# Side-chain changes in an antibody Fv directed at a HicB-like antitoxin

A helical phenylalanine, with acidic residues on either side of it in the sequence, marked the site examined here on a HicB-like antitoxin domain-containing protein. The site also took in several strands and a short loop. The binder was an antibody Fv, and each step altered the best design so far. All structures and effects described are predictions from a model, and none was tested by experiment.

Target sequence: MRYAVVIEKAEGNYSAYVPDLPGCVATGETVAAVEAEIREAIRFHIDGLKDDGLPAPAPTSLAVSIET

Starting Fv: VH: EVQLLESGGGLVQPGGSLRLSCAASGFTLINYKTSWVRQAPGKGLEWVSSIIGPRDYTYYADSVKGRFTISRDNSKNTLYLQMNSLRAEDTAVYYCARGKSYRSRDRNALVVWGQGTTVTVSS VL: QAVLTQPASLSASPGASASLTCTLRSGISVSKRSIYWYQQKPGSPPQYLLRYGSDSDKQQGSGVPSRFSGSKDASANAGILLISGLQSEDEADYYCMIARTFGAVFGGGTKLTVL

Predicted starting complex, target first:
Amino acid sequence: MRYAVVIEKAEGNYSAYVPDLPGCVATGETVAAVEAEIREAIRFHIDGLKDDGLPAPAPTSLAVSIET
Amino acid sequence: EVQLLESGGGLVQPGGSLRLSCAASGFTLINYKTSWVRQAPGKGLEWVSSIIGPRDYTYYADSVKGRFTISRDNSKNTLYLQMNSLRAEDTAVYYCARGKSYRSRDRNALVVWGQGTTVTVSS
Amino acid sequence: QAVLTQPASLSASPGASASLTCTLRSGISVSKRSIYWYQQKPGSPPQYLLRYGSDSDKQQGSGVPSRFSGSKDASANAGILLISGLQSEDEADYYCMIARTFGAVFGGGTKLTVL
């Protein structure tokens, strides 16, 4: 299952969120660090939904880069 | 040094409103899950509400849903709890608390606590 | 019907061990979630002690002595906080917590008396 991830430059670090998983977030000092953190955060978020008897939201978002 | 300082507690009548503040220092609120936890006199801890940065995902206990609103002002590095339609059972010490940073397994641990602010709802 | 159930009180002697239980409601398995533990002394805010998921998935709070440890009793559907070598300053209220995707739930707390 693939979820779109958005990585943003924040003040002094990077942050990530998952559009289809509200509340699934991470931060890191580098892009590589935050990618690793959000990957783990997604697993824990989905496991938490499962443990609460809730369905995981389907991935319906795509992230693309558009040349301008 | 990391600190949280609550303010805005007081005496209010049933049906009234009150806004609590939690000033954070030594860290940036947007980078953490931050929460309000209350404790009625002589009772245990009750989670009330949380907000997750960098997006403002908000969650509420059923007992306060629709009456309380958690928010954050990033320019002031301050967390708020707007409490409307207050009831006697909302009487408690209100703590703000912060999760652990950047380790997704442990960010639910409430590792920093303020000293609390007291709300009394009484006629 | 409480999500987490803790005994109201427990007494133990200095130097002994205390085993504080946190029982999950039927339908919520202890094996599938971390148990977080907090200590609260009178007039003070709570302090984070530790999280226990498994022996390979646990975390001690900063500055928390190693005589505080977590475990689980799967047959009782319970998390356990073990305090060994009890000291008088361990007299406090102890709360368990589970995190849920959309919130958190505390147990009712156990008052530990060190006699």

Numbering runs sequentially along each chain. Binder residues are marked heavy-chain or light-chain, and unmarked residues belong to the target.

At the start, heavy-chain CDR-H2 lay against S15, Y17, P22, G23 and V25, while CDR-H3 reached T27 and the helical F44. Light-chain CDR-L1 and CDR-L3 covered the end of the helix, including H45, L49, D51 and D52.

1. Introducing heavy-chain R107Y and light-chain F102Y was predicted to lower binding sharply. The CDR-H3 arginine had grazed V25 and A41, and the CDR-L3 phenylalanine had rested on L49. The variant could not be placed reliably on the target, so its contacts offered no explanation, and neither change could be blamed alone. Both were discarded.

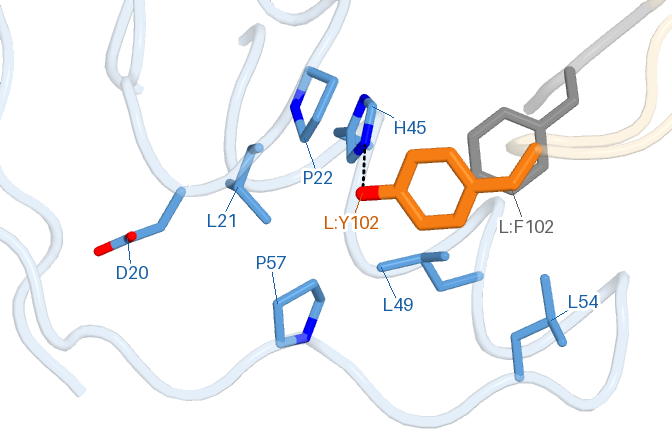
Light-chain F102Y near P22, H45, L49 and L54, with the old side chain gray, the new one orange and target residues blue. Here and below, any dashes link polar atoms that lie close in one sampled model; the text goes by what most predictions agree on, which may be fewer bonds.

2. Introducing heavy-chain I52Y into the binder decreased its predicted affinity. This CDR-H2 isoleucine had made a nonpolar contact with V25 on a target strand. A tyrosine ring may have been too bulky there, although the variant's position was too uncertain to show this. Isoleucine stayed.

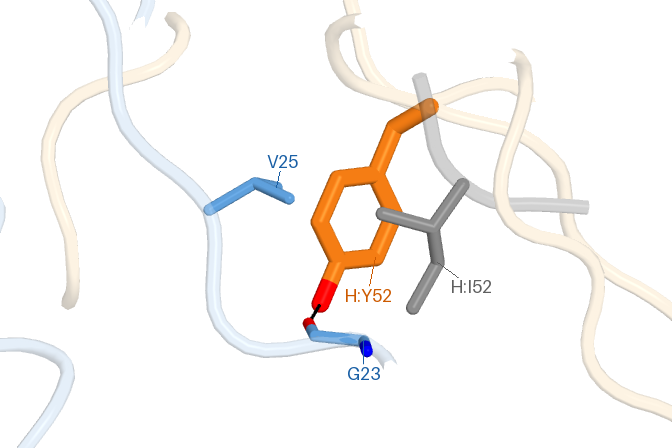
Heavy-chain I52Y beside G23 and V25.

3. The computed consequence of heavy-chain T28D with light-chain R100Q was weakened binding. The CDR-H1 threonine had no lasting contact with the target, whereas the CDR-L3 arginine had formed a salt bridge with D52. Glutamine cannot supply that charge, but with paired changes and no dependable structure, the cause remained open. Neither was kept.

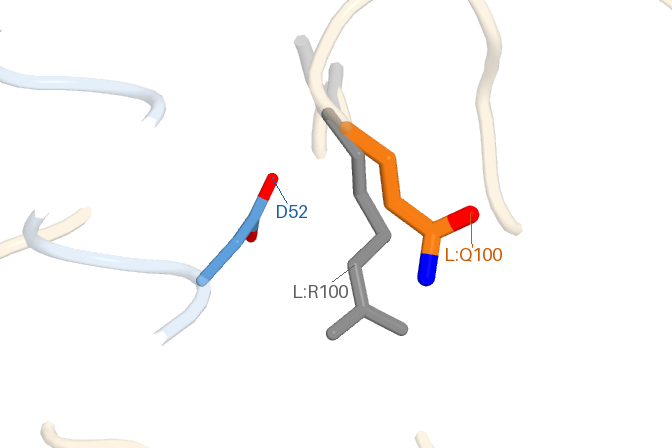
Light-chain R100Q and D52, with the variant superimposed on the earlier design's pose.

4. Introducing heavy-chain R55V was expected to lower binding to the target. The CDR-H2 arginine had lain against Y17. A short, branched valine might not reach that ring, though the model settled on no clear arrangement for the variant. Arginine was retained.

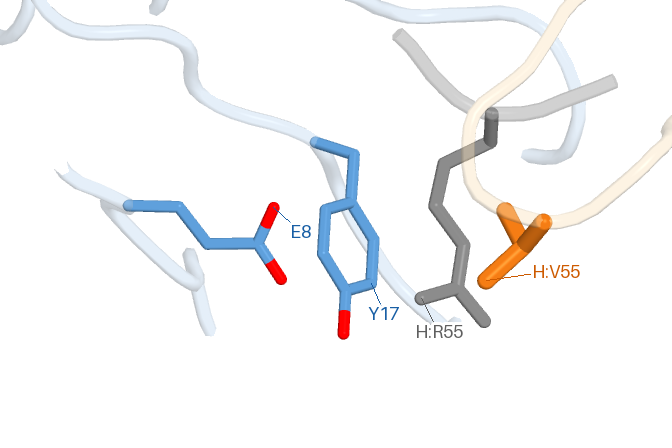
Heavy-chain R55V with E8 and Y17.

5. Introducing heavy-chain S104D left the modelled affinity about unchanged. The CDR-H3 serine had brushed E37 and E40, and the aspartate instead brushed F44. Heavy-chain R103 gained a salt bridge with E37 while light-chain R100 lost its own with D52, shifts that may have offset each other. The starting Fv remained the best design so far.

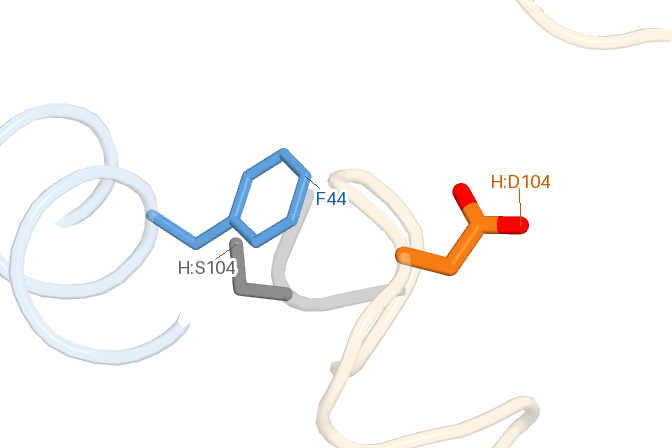
Heavy-chain S104D near F44, with the old binder superimposed on the new pose.

6. The predicted consequence of light-chain K32R was strengthened binding. The CDR-L1 lysine had scarcely reached D51, but arginine lay against it and formed a salt bridge. Since both carry a positive charge, the gain probably reflected arginine's reach and its broad guanidinium group, which pairs well with a carboxylate. Heavy-chain R103 also bridged to E37, and heavy-chain S104 settled against F44. The change was carried forward.

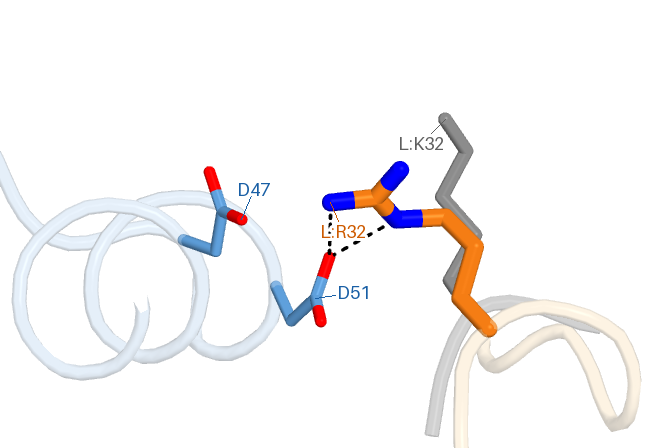
Light-chain K32R with D47 and D51.

7. Introducing heavy-chain I52Q was predicted to lower binding. In the best design so far, the isoleucine made only light contact with G23 and V25. Glutamine sat more fully against V25, so contact alone did not explain the loss. Its polar amide may have been a poor partner for the nonpolar valine. The change was dropped.

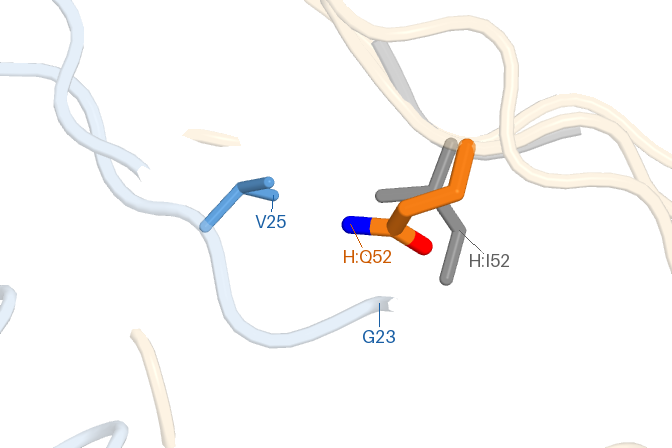
Heavy-chain I52Q beside G23 and V25.

8. Introducing heavy-chain R105M into the binder left its computed affinity essentially unchanged. Arginine and methionine both leaned on F44 from this CDR-H3 position, which suggested that a long, flexible side chain mattered more to that contact than a charge. Arginine was kept.

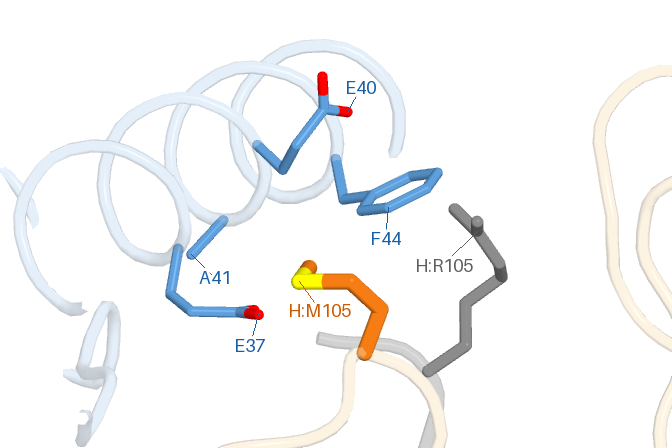
Heavy-chain R105M with E37, E40, A41 and F44, the old binder being overlaid on the new pose.

9. The modelled consequence of heavy-chain Y57I was weakened binding. The CDR-H2 tyrosine had spanned P22, G23 and V25, whereas isoleucine covered the loop residues but missed V25. Heavy-chain I52 gained contact with G23, and heavy-chain Y59 a hydrogen bond to the P22 backbone, but these apparently did not make up for the broad ring. Tyrosine stayed.

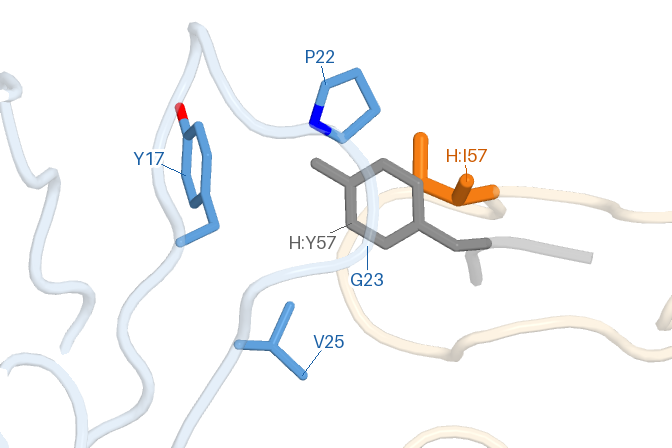
Heavy-chain Y57I with Y17, P22, G23 and V25.

10. Introducing heavy-chain Y102L was expected to raise binding to the target. The CDR-H3 tyrosine had contacted V25 and T27, and leucine kept only V25. The contacts did not account for the gain, although a smaller aliphatic side chain may have fitted the strand more comfortably. This variant became the best design so far.

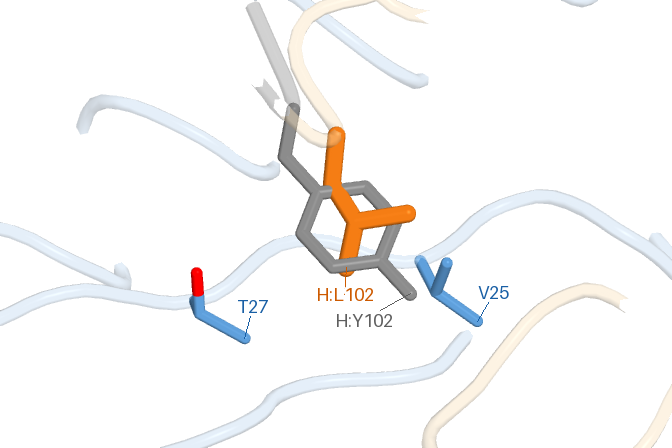
Heavy-chain Y102L beside V25 and T27.

11. Introducing heavy-chain L102S and light-chain R32Y greatly decreased the predicted affinity. Serine traded the leucine's nonpolar contact with V25 for a hydrogen bond to T27. Tyrosine removed the arginine's positive charge from the vicinity of K50, but gave up the D51 salt bridge and hardly met that residue. Either loss could have contributed, and a new contact between heavy-chain S104 and A41 did not compensate. Both changes were rejected.

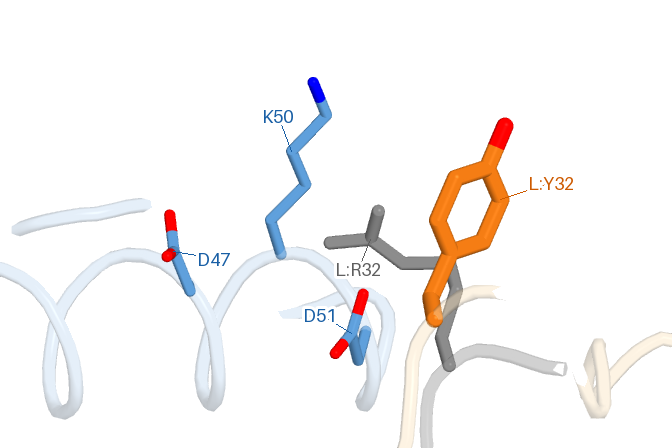
Light-chain R32Y with D47, K50 and D51.

12. The computed consequence of heavy-chain S104A with light-chain R100L was strengthened binding. Alanine kept the serine's contact with F44 and added A41, a nonpolar patch that plausibly suited a methyl group. The light-chain arginine by then only skimmed D52, whereas leucine lay against it. Light-chain R33 also gained packing with D51, and light-chain F102 with H45. The changes were carried forward together, their separate contributions unknown.

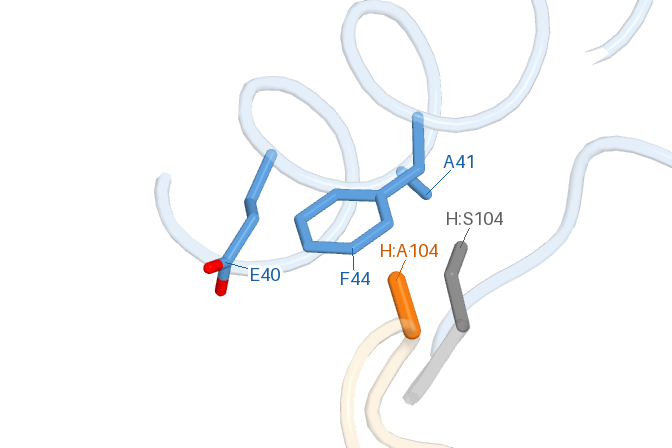
Heavy-chain S104A with E40, A41 and F44.

13. Introducing heavy-chain R103S was predicted to leave binding largely intact. The CDR-H3 arginine had rested on E37 and formed a salt bridge with it, while serine made only a glancing contact. That bridge seemed to add little, perhaps because pairing charges also costs them their surrounding water. The change was not adopted.

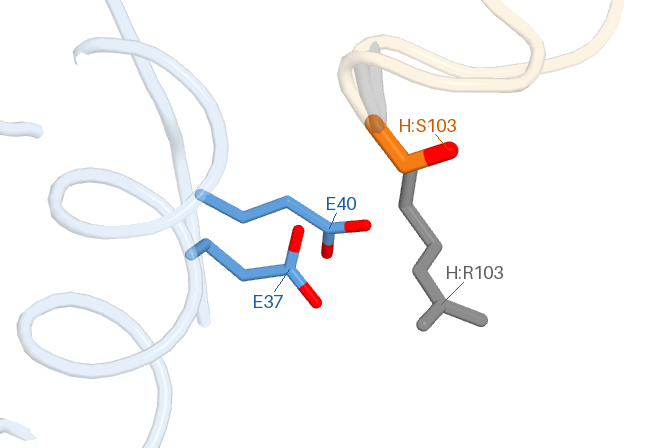
Heavy-chain R103S near E37 and E40.

14. Introducing light-chain L100G into the binder decreased its modelled affinity. Glycine retained little of the leucine's contact with D52, and light-chain F102 lost its packing with H45. Removing the side chain may have left a gap and made CDR-L3 more flexible. Leucine was retained.

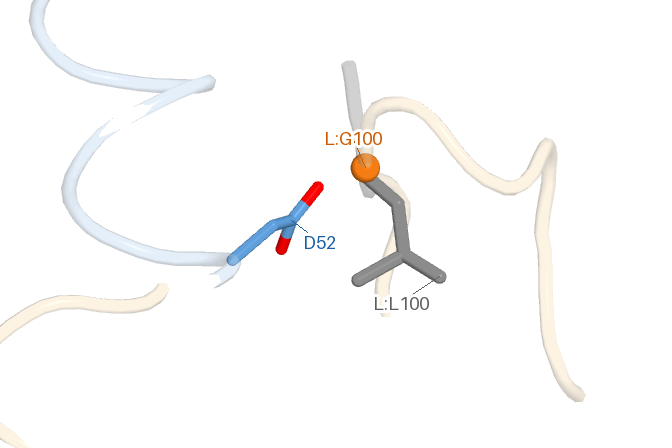
Light-chain L100G beside D52.

15. The predicted consequence of heavy-chain R107F with light-chain R32Y was severely weakened binding. The heavy-chain arginine had hydrogen-bonded to the V25 backbone, which a phenylalanine side chain cannot do, and the ring merely grazed G23. The light-chain tyrosine again forfeited the D51 salt bridge. Contacts of heavy-chain A104 with A41 and light-chain F102 with H45 also disappeared. The loss could not be apportioned, and neither change was kept.

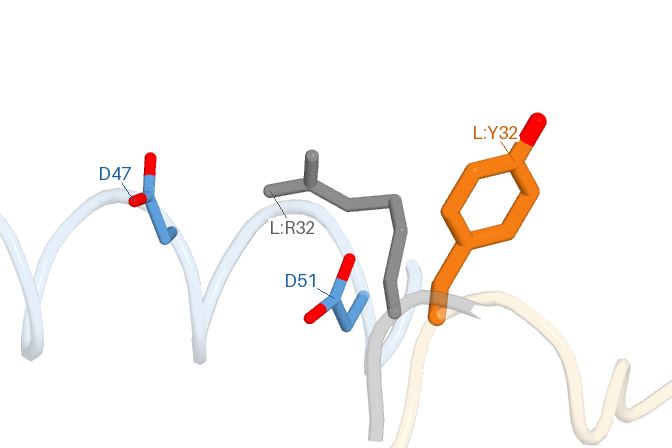
Light-chain R32Y with D47 and D51.

16. Introducing light-chain S29R was expected to leave binding much as it was. Neither side chain made a persistent target contact from this CDR-L1 position, suggesting that extra positive charge did little without a partner in reach. Serine stayed.

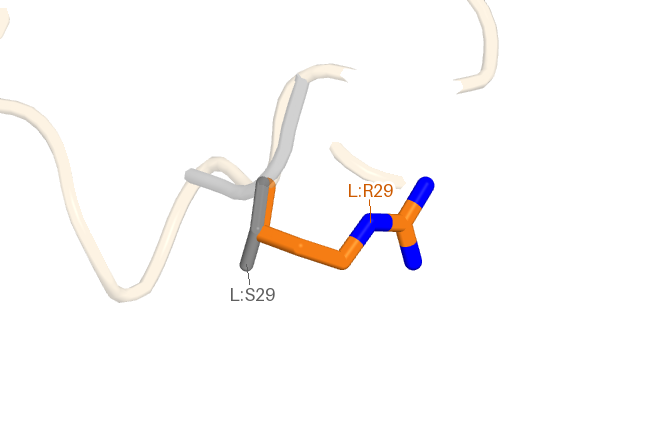
Light-chain S29R, with no target residue near enough to be drawn.

17. Introducing heavy-chain A104Y and light-chain R33Y decreased the computed affinity. The heavy-chain tyrosine met F44 and H45, where alanine had met A41 and F44. The light-chain tyrosine preserved the arginine's contacts with D51 but replaced its D52 salt bridge with a hydrogen bond. Heavy-chain R105 lost a salt bridge with E40, and light-chain F102 its packing with H45. Added bulk at the helix, the missing charge or both may have been responsible. The pair was discarded.

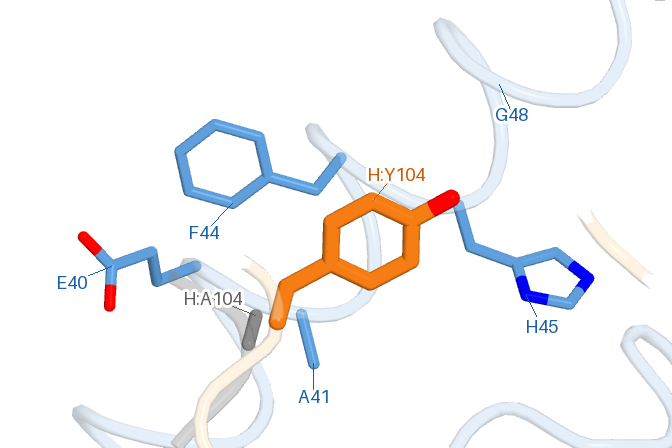
Heavy-chain A104Y with E40, A41, F44, H45 and G48.

18. The modelled consequence of heavy-chain R55Q with light-chain A104Y was roughly preserved binding. Glutamine stayed against Y17, as arginine had, and added hydrogen bonds to E8 and S15. The light-chain position, in CDR-L3, had no consistent target contact before or after. Heavy-chain P54 lost contact with V25, and light-chain F102 with H45, possibly cancelling the new bonds. Neither change was carried forward.

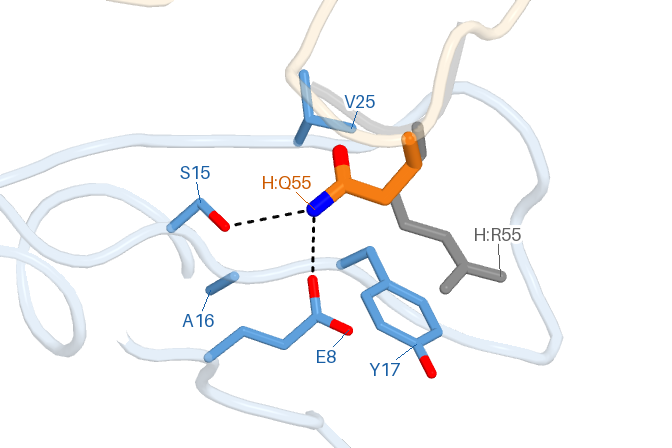
Heavy-chain R55Q with E8, S15, Y17 and V25.

The best design overall came from step 12. It carried heavy-chain Y102L and S104A with light-chain K32R and R100L, was predicted to bind far better than the start, and had a confidently modelled interface.

Final Fv: VH: EVQLLESGGGLVQPGGSLRLSCAASGFTLINYKTSWVRQAPGKGLEWVSSIIGPRDYTYYADSVKGRFTISRDNSKNTLYLQMNSLRAEDTAVYYCARGKSLRARDRNALVVWGQGTTVTVSS VL: QAVLTQPASLSASPGASASLTCTLRSGISVSRRSIYWYQQKPGSPPQYLLRYGSDSDKQQGSGVPSRFSGSKDASANAGILLISGLQSEDEADYYCMIALTFGAVFGGGTKLTVL

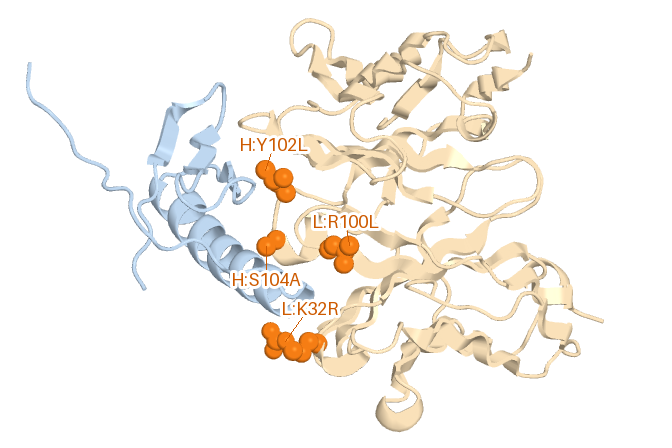
The whole final complex, with the target pale blue, the binder pale orange and side chains that differ from the start as orange spheres.

At the acidic end of the helix, the predictions favored arginines at light-chain 32 and 33, paired with D51 and D52. Arginine outperformed lysine at light-chain 32, and leucine outperformed glycine at light-chain 100. Nearby, light-chain T101, which was never varied, hydrogen-bonded to G48, L49 and D52, while light-chain F102 covered H45, L49 and L54. Around F44, the favored design had a small alanine at heavy-chain 104, and either arginine or methionine served at heavy-chain 105.

Along the strands and loop, the predictions favored isoleucine at heavy-chain 52, tyrosine at heavy-chain 57 and leucine at heavy-chain 102, which rested on A26 in the final model. Heavy-chain R107 supplied a hydrogen bond to the V25 backbone, and heavy-chain 55 appeared to need enough length to meet Y17. Charge at heavy-chain 103 or light-chain 29 mattered little.

The predictions argued against tyrosine or glutamine at heavy-chain 52, valine at heavy-chain 55, isoleucine at heavy-chain 57 and glycine at light-chain 100. Every variant that replaced heavy-chain R107, light-chain R32 or light-chain R33 with an aromatic residue also fared worse, although each carried a second change.